# Mutating a nanobody against a marine prolyl 4-hydroxylase domain protein

The target was a prolyl 4-hydroxylase alpha subunit Fe(2+) 2OG dioxygenase domain-containing protein from a marine metagenome.

Target sequence: MSALKTLADNMTHKTALRNHPNAREFHEKYPLVIKKDCLGHMSNQHIKTIILKSKDEQKRKTNVKAMMTHWLMHKQESIFAEIAVQALELAEKTGPHKIDMQTSECWGALYREGDFTQKHDHWPQLWSWVYNVECCSECSPLVFPNGHSTPSIYPEEGTMILFPAWVLHSVPSQPCNHERVIVAGNIMNMQLNPV

Starting nanobody (numbered sequentially, not by an antibody scheme): QVQLVESGGGLVQAGGSLRLSCAASGITLSIYRMAWYRQDPGKQRALVARILRSGSTKYDDSVKGRFTISRDNAKNTVHLQMNSLKPEDTAVYYCNAYNVLGNEQYWGQGTQVTVSS

This is the structural model for those sequences.
Amino acid sequence: MSALKTLADNMTHKTALRNHPNAREFHEKYPLVIKKDCLGHMSNQHIKTIILKSKDEQKRKTNVKAMMTHWLMHKQESIFAEIAVQALELAEKTGPHKIDMQTSECWGALYREGDFTQKHDHWPQLWSWVYNVECCSECSPLVFPNGHSTPSIYPEEGTMILFPAWVLHSVPSQPCNHERVIVAGNIMNMQLNPV
Amino acid sequence: QVQLVESGGGLVQAGGSLRLSCAASGITLSIYRMAWYRQDPGKQRALVARILRSGSTKYDDSVKGRFTISRDNAKNTVHLQMNSLKPEDTAVYYCNAYNVLGNEQYWGQGTQVTVSS
């Protein structure tokens, strides 16, 4: 049974097992899914423009110690909804067919020199994702300090990284004075409305 | 007002076929991810099949090869062709529409499928 199937089974009926001692064998095999060329340069510039015009809504009070928009950009900005749809579709292709999902949150962030993201996860969400809107060769990587290995993924414009929401991740302090722009989000179980 | 209306359910012998239809009004289905769910008594709804805006499909393992989800954007409908029906396929089937923009989700009233042995 692949780690993805095992993860998905736990995420649906047994979601309480995330990061618990009973799930530790599970933690050593988690997916880091990468999709390149999600949007083109023109779309990325449009997203950047929206983020640059936004106010710092979170005032660095979250784990993201950088400028952040509000949590629901996908509800009002069609280009944010478009990248959130791609993330959701990637999660649906990657995970088990039994898990039905919807977008929970979608936001933009702007990092400058010294900005960082503290180590954290997004439990009890199902999937988390980061889309690289603009970056440079000196930008800090996205780091996954979980279990035996600590993978690092350096940003590449137009690339989405999707991972289970229970996976700890961080972004070390930016060493350069360039603008690093991302869109990030979380994916949750589809809300079911019994009649 | 948005409305999803299922039809095509009923009683059928094991091995038979049914074609479920979901007609939408108040929304344009082409921009929605569409799905069929089933509900057994005392249980939560479970995904049976879904079709993305792109036309990409996914099925529960228990129905793969027997059921086919399709959409007709011109008629604003989605369908579930149910072949080789088994008694365990007996459930209420619901049509579902989801769009990330606006975080919109809609459900139909459901249609009963009963498969006799």
């Amino acid at each position: 049974m692949s780690a993805l199937k095992t993860l998905a089974d736990n995420m649906t009926h047994k979601t309480a097992l995330r990061n618990h001692p009973n799930a530790r064998e599970f933690h050593e095999k988690y997916p880091l899914v990468i999709k390149k060329d999600c949007l083109g340069h023109m779309s990325n510039q449009h997203i950047k423009t929206i983020i640059l015009k936004s106010k710092d809504e979170q005032k660095r009070k979250t784990n993201v110690k950088a400028m952040m928009t509000h949590w629901l950009m996908h509800k009002q900005e069609s280009i944010f909804a478009e990248i959130a749809v791609q993330a959701l579709e990637l999660a649906e292709k990657t995970g088990p067919h039994k898990i039905d999902m919807q977008t929970s949150e979608c936001w933009g962030a702007l990092y400058r020199e010294g900005d960082f993201t503290q180590k954290h996860d997004h439990w009890p969400q199902l999937w988390s994702w980061v889309y690289n809107v603009e970056c440079c060769s000196e930008c800090s990587p996205l780091v996954f300090p979980n279990g035996h290995s600590t993978p690092s993924i350096y940003p590449e414009e137009g690339t989405m990284i999707l991972f289970p929401a229970w996976v700890l991740h961080s972004v070390p302090s930016q060493p350069c004075n360039h603008e690093r722009v991302i869109v990030a989000g979380n994916i949750m179980n589809m809300q079911l409305n019994p009649v | 007002q948005v409305q999803l209306v299922e039809s095509g359910g009923g009683l059928v012998q094991a091995g038979g076929s049914l074609r479920l239809s979901c007609a939408a009004s108040g929304i344009t289905l082409s921009i929605y991810r569409m799905a069929w769910y089933r509900q057994d008594p005392g249980k939560q709804r479970a995904l049976v099949a879904r079709i993305l805006r792109s036309g990409s499909t996914k099925y529960d393992d228990s129905v793969k090869g027997r059921f086919t989800i399709s959409r007709d954007n011109a008629k604003n409908t989605v369908h579930l062709q149910m072949n080789s029906l088994k008694p365990e396929d007996t459930a209420v089937y619901y049509c579902n529409a989801y769009n990330v923009l606006g975080n919109e989700q809609y459900w139909g009233q459901g249609t009963q499928v009963t498969v006799s042995s």

All structures and changes in binding below were computed, and none was checked by measurement.

## Trial 1: R33Y and Q105W

The predicted effect of R33Y with Q105W on affinity was detrimental. In the starting design, which served as the first template, R33 in CDR1 formed a salt bridge with target D100. Q105 in CDR3 lay against target M190 and hydrogen-bonded to the backbone of target Q191. Tyrosine removed a charge and tryptophan added bulk, so either could have hurt. The variant could not be placed reliably on the target.

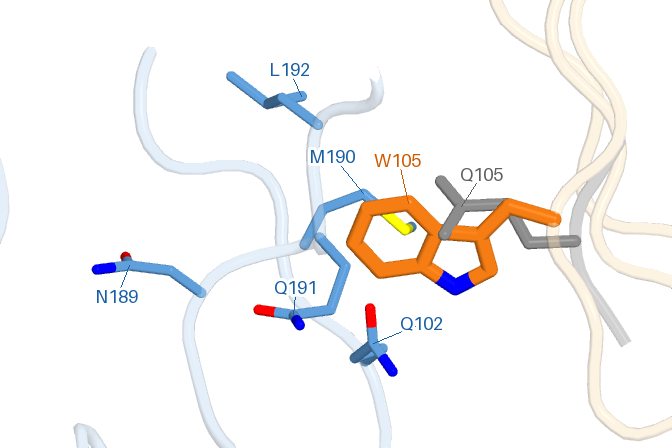
Q105W overlaid on the template's pose near target M190 and Q191, with the old side chain gray, the new one orange and target residues blue. Throughout, dashed lines are the polar contacts of just the one model drawn; a bond that most other predictions lack is treated as absent in the text.

## Trial 2: Y98L

The model suggested that Y98L left affinity lower than before. Y98 in CDR3 had rested against target L88, Q102 and M190 and hydrogen-bonded to the backbone of target T103. The variant's contacts were uncertain, but leucine has neither the ring nor the hydroxyl, so hydrophobicity alone was apparently not enough.

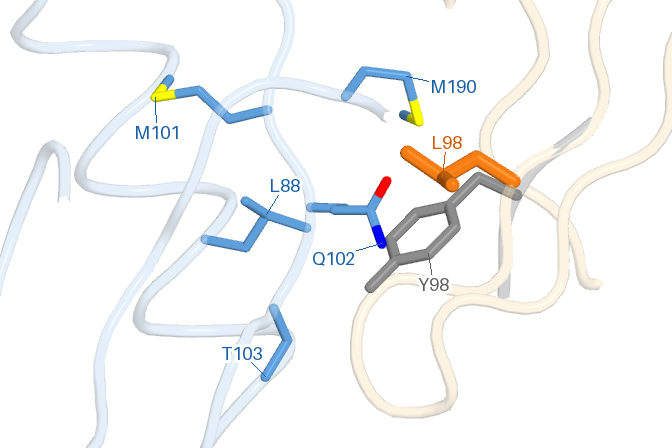
Y98L overlaid on the template's pose near target L88, Q102, T103 and M190.

## Trial 3: V100M and Q105T

The V100M, Q105T variant was predicted to bind more weakly than the template. V100 in CDR3 had nestled among target H74, A81, V85 and T103. Methionine may have been too long for that space, or threonine too short to reach the backbone of target Q191. No dependable pose emerged to support either idea.

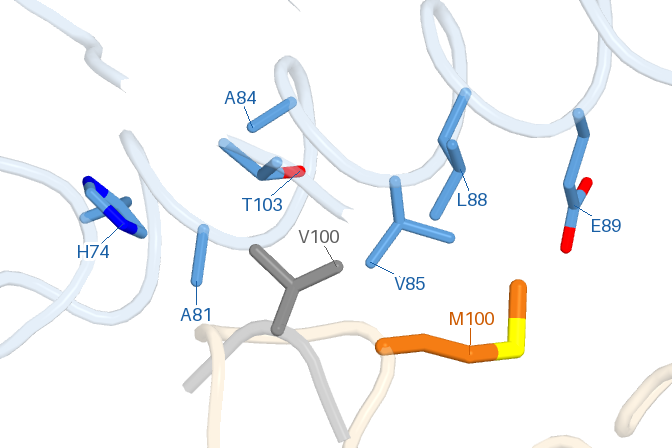
V100M overlaid on the template's pose among target H74, A81, V85 and T103.

## Trial 4: R50S and K58Q

R50S with K58Q had a detrimental effect on computed affinity. Both CDR2 residues had engaged target E92, R50 through a salt bridge and K58 through a hydrogen bond to its backbone. The new binding mode was unresolved, but removing two positive charges beside an acidic residue was a plausible cost.

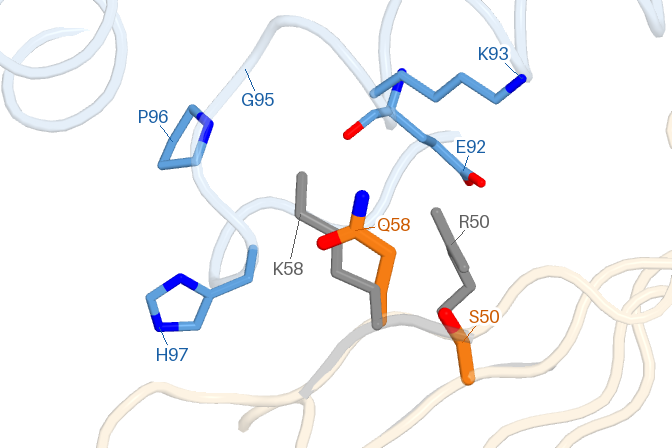
R50S and K58Q overlaid on the template's pose near target E92, K93 and H97.

## Trial 5: N103W

According to the model, N103W lowered affinity. N103 in CDR3 had sat against target K75. The variant found no convincing placement, perhaps because a large indole fitted poorly at this polar spot. The starting design remained the template.

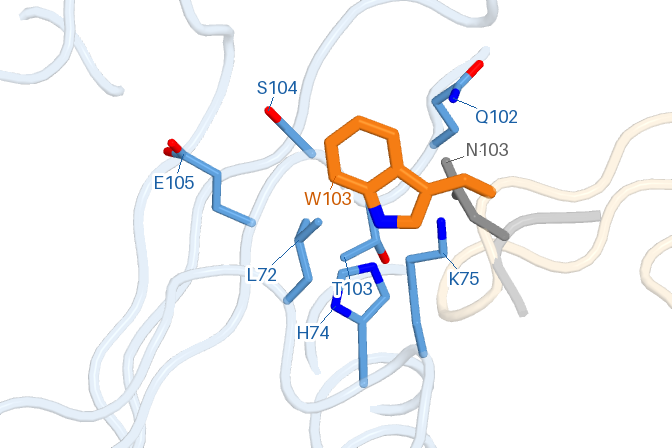
N103W overlaid on the template's pose near target H74 and K75.

## Trial 6: K58M

The K58M variant was a stronger predicted binder than the template. Position 58 gave up its hydrogen bond to the backbone of target E92 and leaned on target H97 instead.

Elsewhere in CDR2, R53 gained a salt bridge with target E82, and both its backbone and S54 hydrogen-bonded to target E89, while R50 lost its salt bridge with target E92. The benefit may therefore have come from the loop settling differently along the acidic helix. K58M was carried forward.

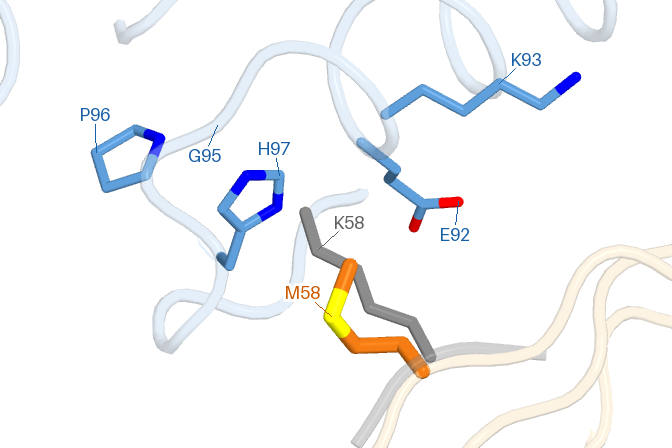
K58M beside target E92 and H97.

## Trial 7: S54Y and S56E

The expected effect of S54Y with S56E on affinity was strongly detrimental. In CDR2, S54 had hydrogen-bonded to target E89, and S56 had only grazed target K93. The variant's pose was uncertain. Tyrosine may have disrupted the hydrogen bond, or the acidic helix may have repelled glutamate despite the nearby lysine.

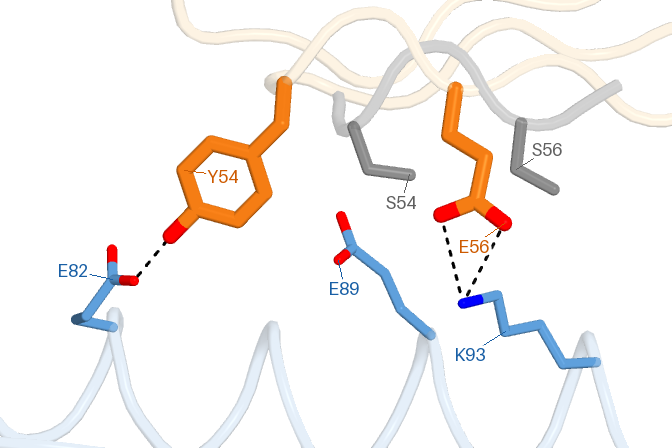
S54Y and S56E near target E82, E89 and K93.

## Trial 8: R50N and V100K

The model put affinity far lower after R50N and V100K. In this template, R50 touched target E92, hydrogen-bonded to its backbone and formed a salt bridge with target D100. V100 still sat by target A81 and V85. No trustworthy complex resulted, and both mutations were suspect: one removed a paired charge, and the other introduced a charge at a largely nonpolar site.

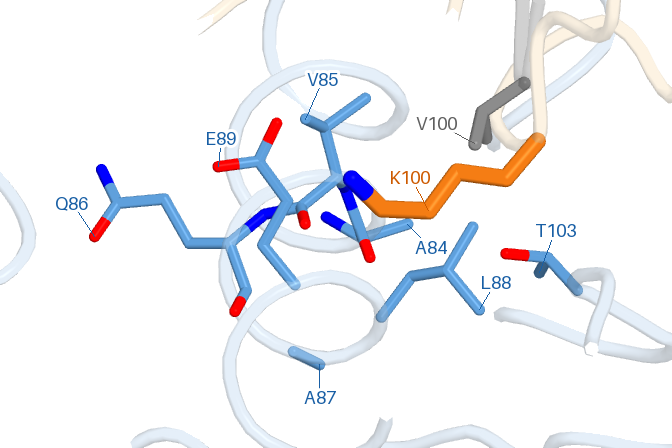
V100K overlaid on the template's pose near target A84, V85 and L88.

## Trial 9: L29D and N103D

The L29D, N103D variant was predicted to bind far more strongly than the template. Position 29 in CDR1 had no consistent target contact before or after. D103 kept the contact with target K75 and added target H74, where a negative charge plausibly suited the lysine and histidine.

Binder Y32 also gained contact with target L88, and R33 with target D100 and M190, while framework Y37 and L47 let go of target D100. N103D was easier to rationalize, but neither mutation was tested alone. Both joined K58M in the template.

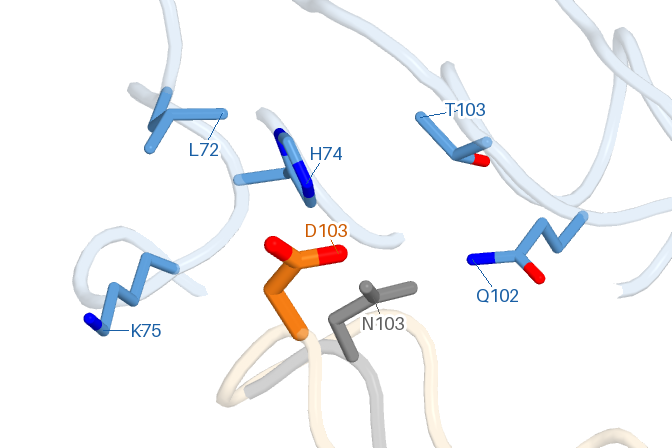
N103D beside target H74 and K75.

## Trial 10: L101H and D103Q

L101H with D103Q was highly detrimental to modelled affinity. L101 in CDR3 had covered target Q76, S78 and A81, whereas histidine reached only S78. Q103 kept target H74 but left K75, hydrogen-bonding instead to target T103 and the backbone of target A81.

Binder G102 also lost its backbone hydrogen bond with target K75, and V100 lost target H74. The new hydrogen bonds apparently could not make up for unseating the loop.

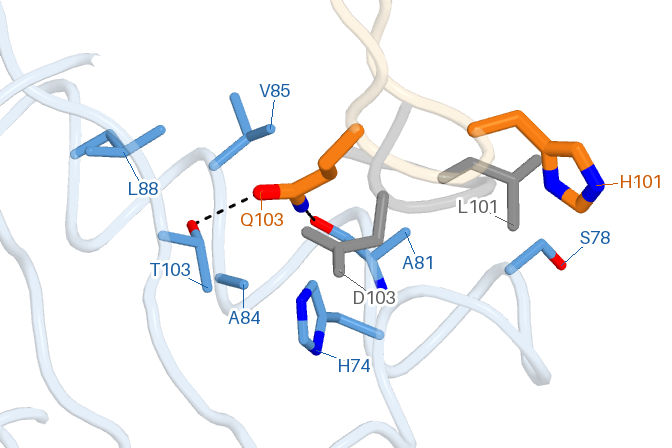
L101H and D103Q near target H74, S78, A81 and T103.

## Trial 11: M58K and G102S

The model suggested that M58K with G102S reduced affinity. M58, by now lying against target K98 and D100, became a lysine that hydrogen-bonded to the backbone of target H97. G102 had shared a backbone hydrogen bond with target K75, but serine merely brushed that residue. Glycine may have allowed a turn in CDR3 that serine disfavored.

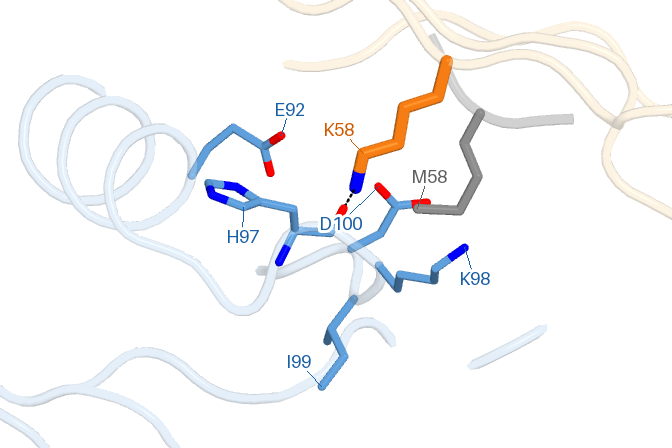
M58K near target H97, K98 and D100.

## Trial 12: M58K and E104K

The M58K, E104K variant came out as a stronger predicted binder than the template. This time K58 replaced methionine's packing with a salt bridge to target D100 and a hydrogen bond to the backbone of target K98. A close approach between binder K64 and target K98, both positive, also disappeared, as it had in trial 11.

Position 104 in CDR3 made no lasting contact in either form, so any contribution was presumably indirect. The contrast with trial 11 suggested that the accompanying mutation mattered. The template now carried L29D, N103D and E104K, with K58 restored.

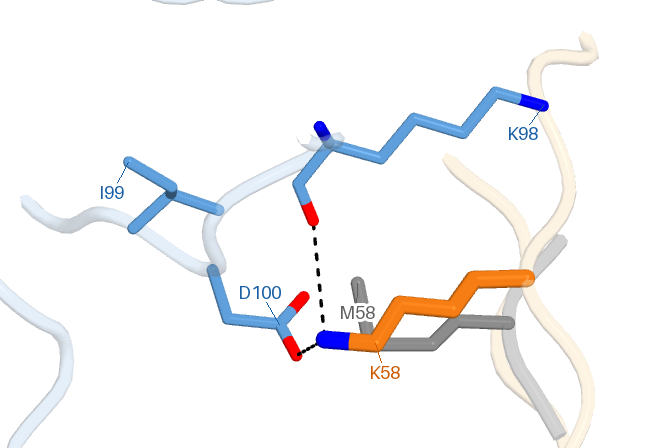
M58K beside target K98, I99 and D100.

## Trial 13: Y98L and L101G

The computed effect of Y98L with L101G on affinity was severely detrimental. L98 lost tyrosine's contact with target Q102 and its hydrogen bond to target T103, and scarcely reached target M190. G101 only skimmed the surface, where leucine had covered target Q76, S78 and A81. The pose shifted, and G102 lost its bond to target K75. Y98L had already hurt alone, and removing a second side chain probably compounded the damage.

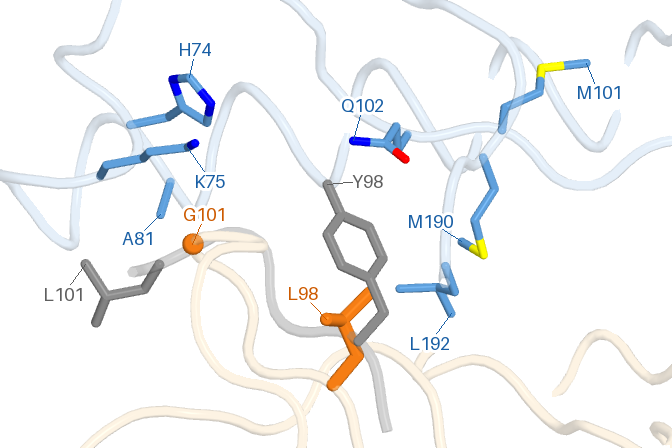
Y98L and L101G near target K75, A81, Q102 and M190.

## Trial 14: L52Y and V100I

In the model, L52Y with V100I left affinity much lower than before. Y52 in CDR2 kept leucine's contact with target E92 and added a hydrogen bond to target D100. I100 kept valine's neighbors and added target A84 and L88.

However, K58 lost its salt bridge with target D100, L101 lost target S78, and D103 lost target H74. The larger side chains may have gained their contacts by displacing more valuable ones.

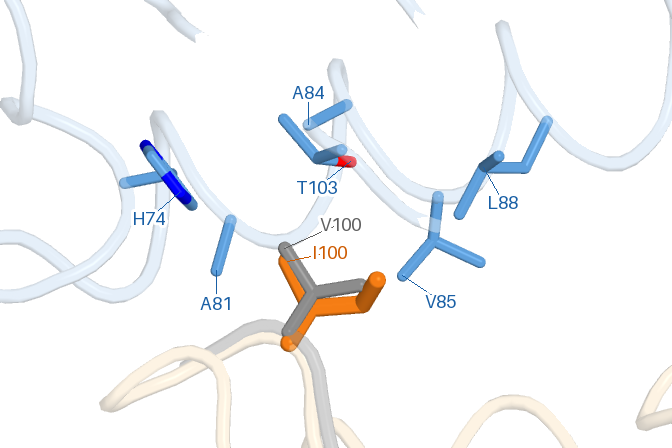
V100I among target H74, A81, A84, V85 and L88.

## Trial 15: S54A

The S54A variant was about level with the template in predicted binding. S54 by now made only glancing contact with target E89, so its hydroxyl probably contributed little. Alanine rested against that glutamate, and S56 gained contact with target E92, without clear benefit. The template kept serine.

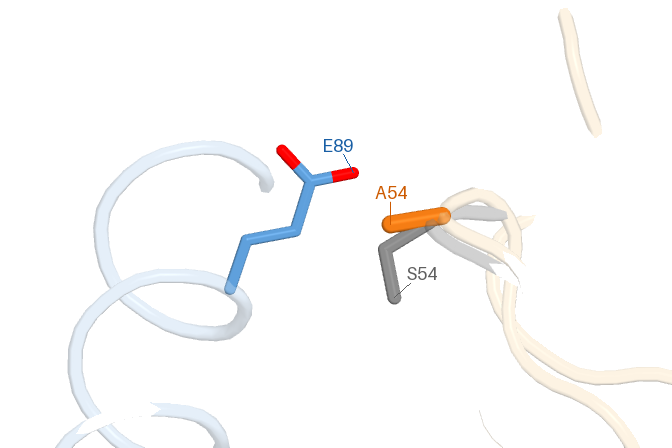
S54A beside target E89.

## Trial 16: Y32F and L101Y

Y32F with L101Y was predicted to be detrimental to affinity. In CDR1, F32 kept target L88 but lost target V85. Y101 added target K75 and E77 to leucine's contacts, while K58 lost its hydrogen bond to the backbone of target K98. The contacts did not reveal which mutation was responsible, and neither was kept.

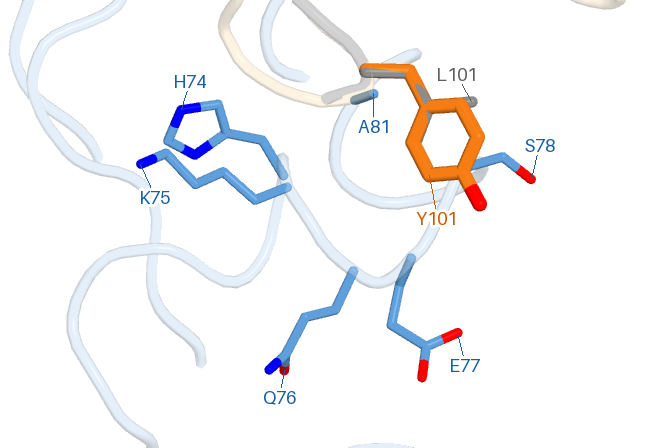
L101Y near target K75, Q76, E77, S78 and A81.

## The final design and what the target favored

The best design came from trial 12. It differed from the start by L29D, N103D and E104K, had a confidently modelled interface, and was predicted to bind far better.

Final sequence: QVQLVESGGGLVQAGGSLRLSCAASGITDSIYRMAWYRQDPGKQRALVARILRSGSTKYDDSVKGRFTISRDNAKNTVHLQMNSLKPEDTAVYYCNAYNVLGDKQYWGQGTQVTVSS

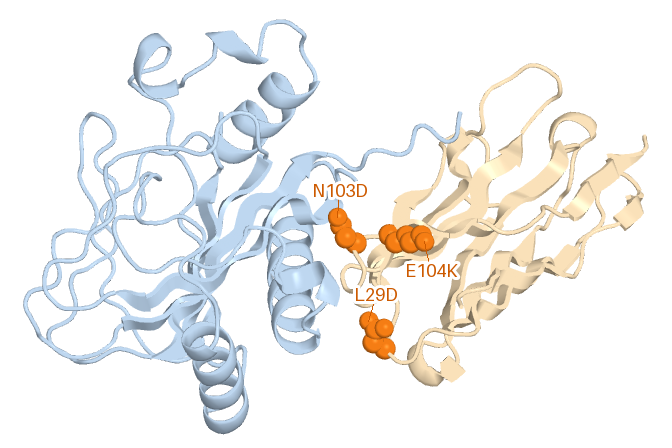
The final complex, with the target pale blue, the binder pale orange and the L29D, N103D and E104K side chains as orange spheres.

The predictions favored positive side chains facing the target's acidic residues: binder R33, R50 and K58 at target D100, R50 also at target E92, and R53 at target E82 and E89. Methionine was also workable at 58, as was either serine or alanine at 54. Binder Y32 supplied packing against target V85 and L88.

In CDR3, they favored tyrosine at 98 by target Q102, T103 and M190, a compact valine at 100, leucine at 101, glycine at 102 and aspartate at 103 by target K75, and glutamine at 105 by target Q191. Binder D29 and K104 accompanied gains without steady contacts of their own.

The predictions argued against trimming Y98 or L101, removing the interface arginines, charging position 100, and adding bulk at 52, 54 or 100 through 103, even where that added contacts. Most of these preferences came from paired mutations, so they were less certain than the single-mutation results against Y98L and N103W.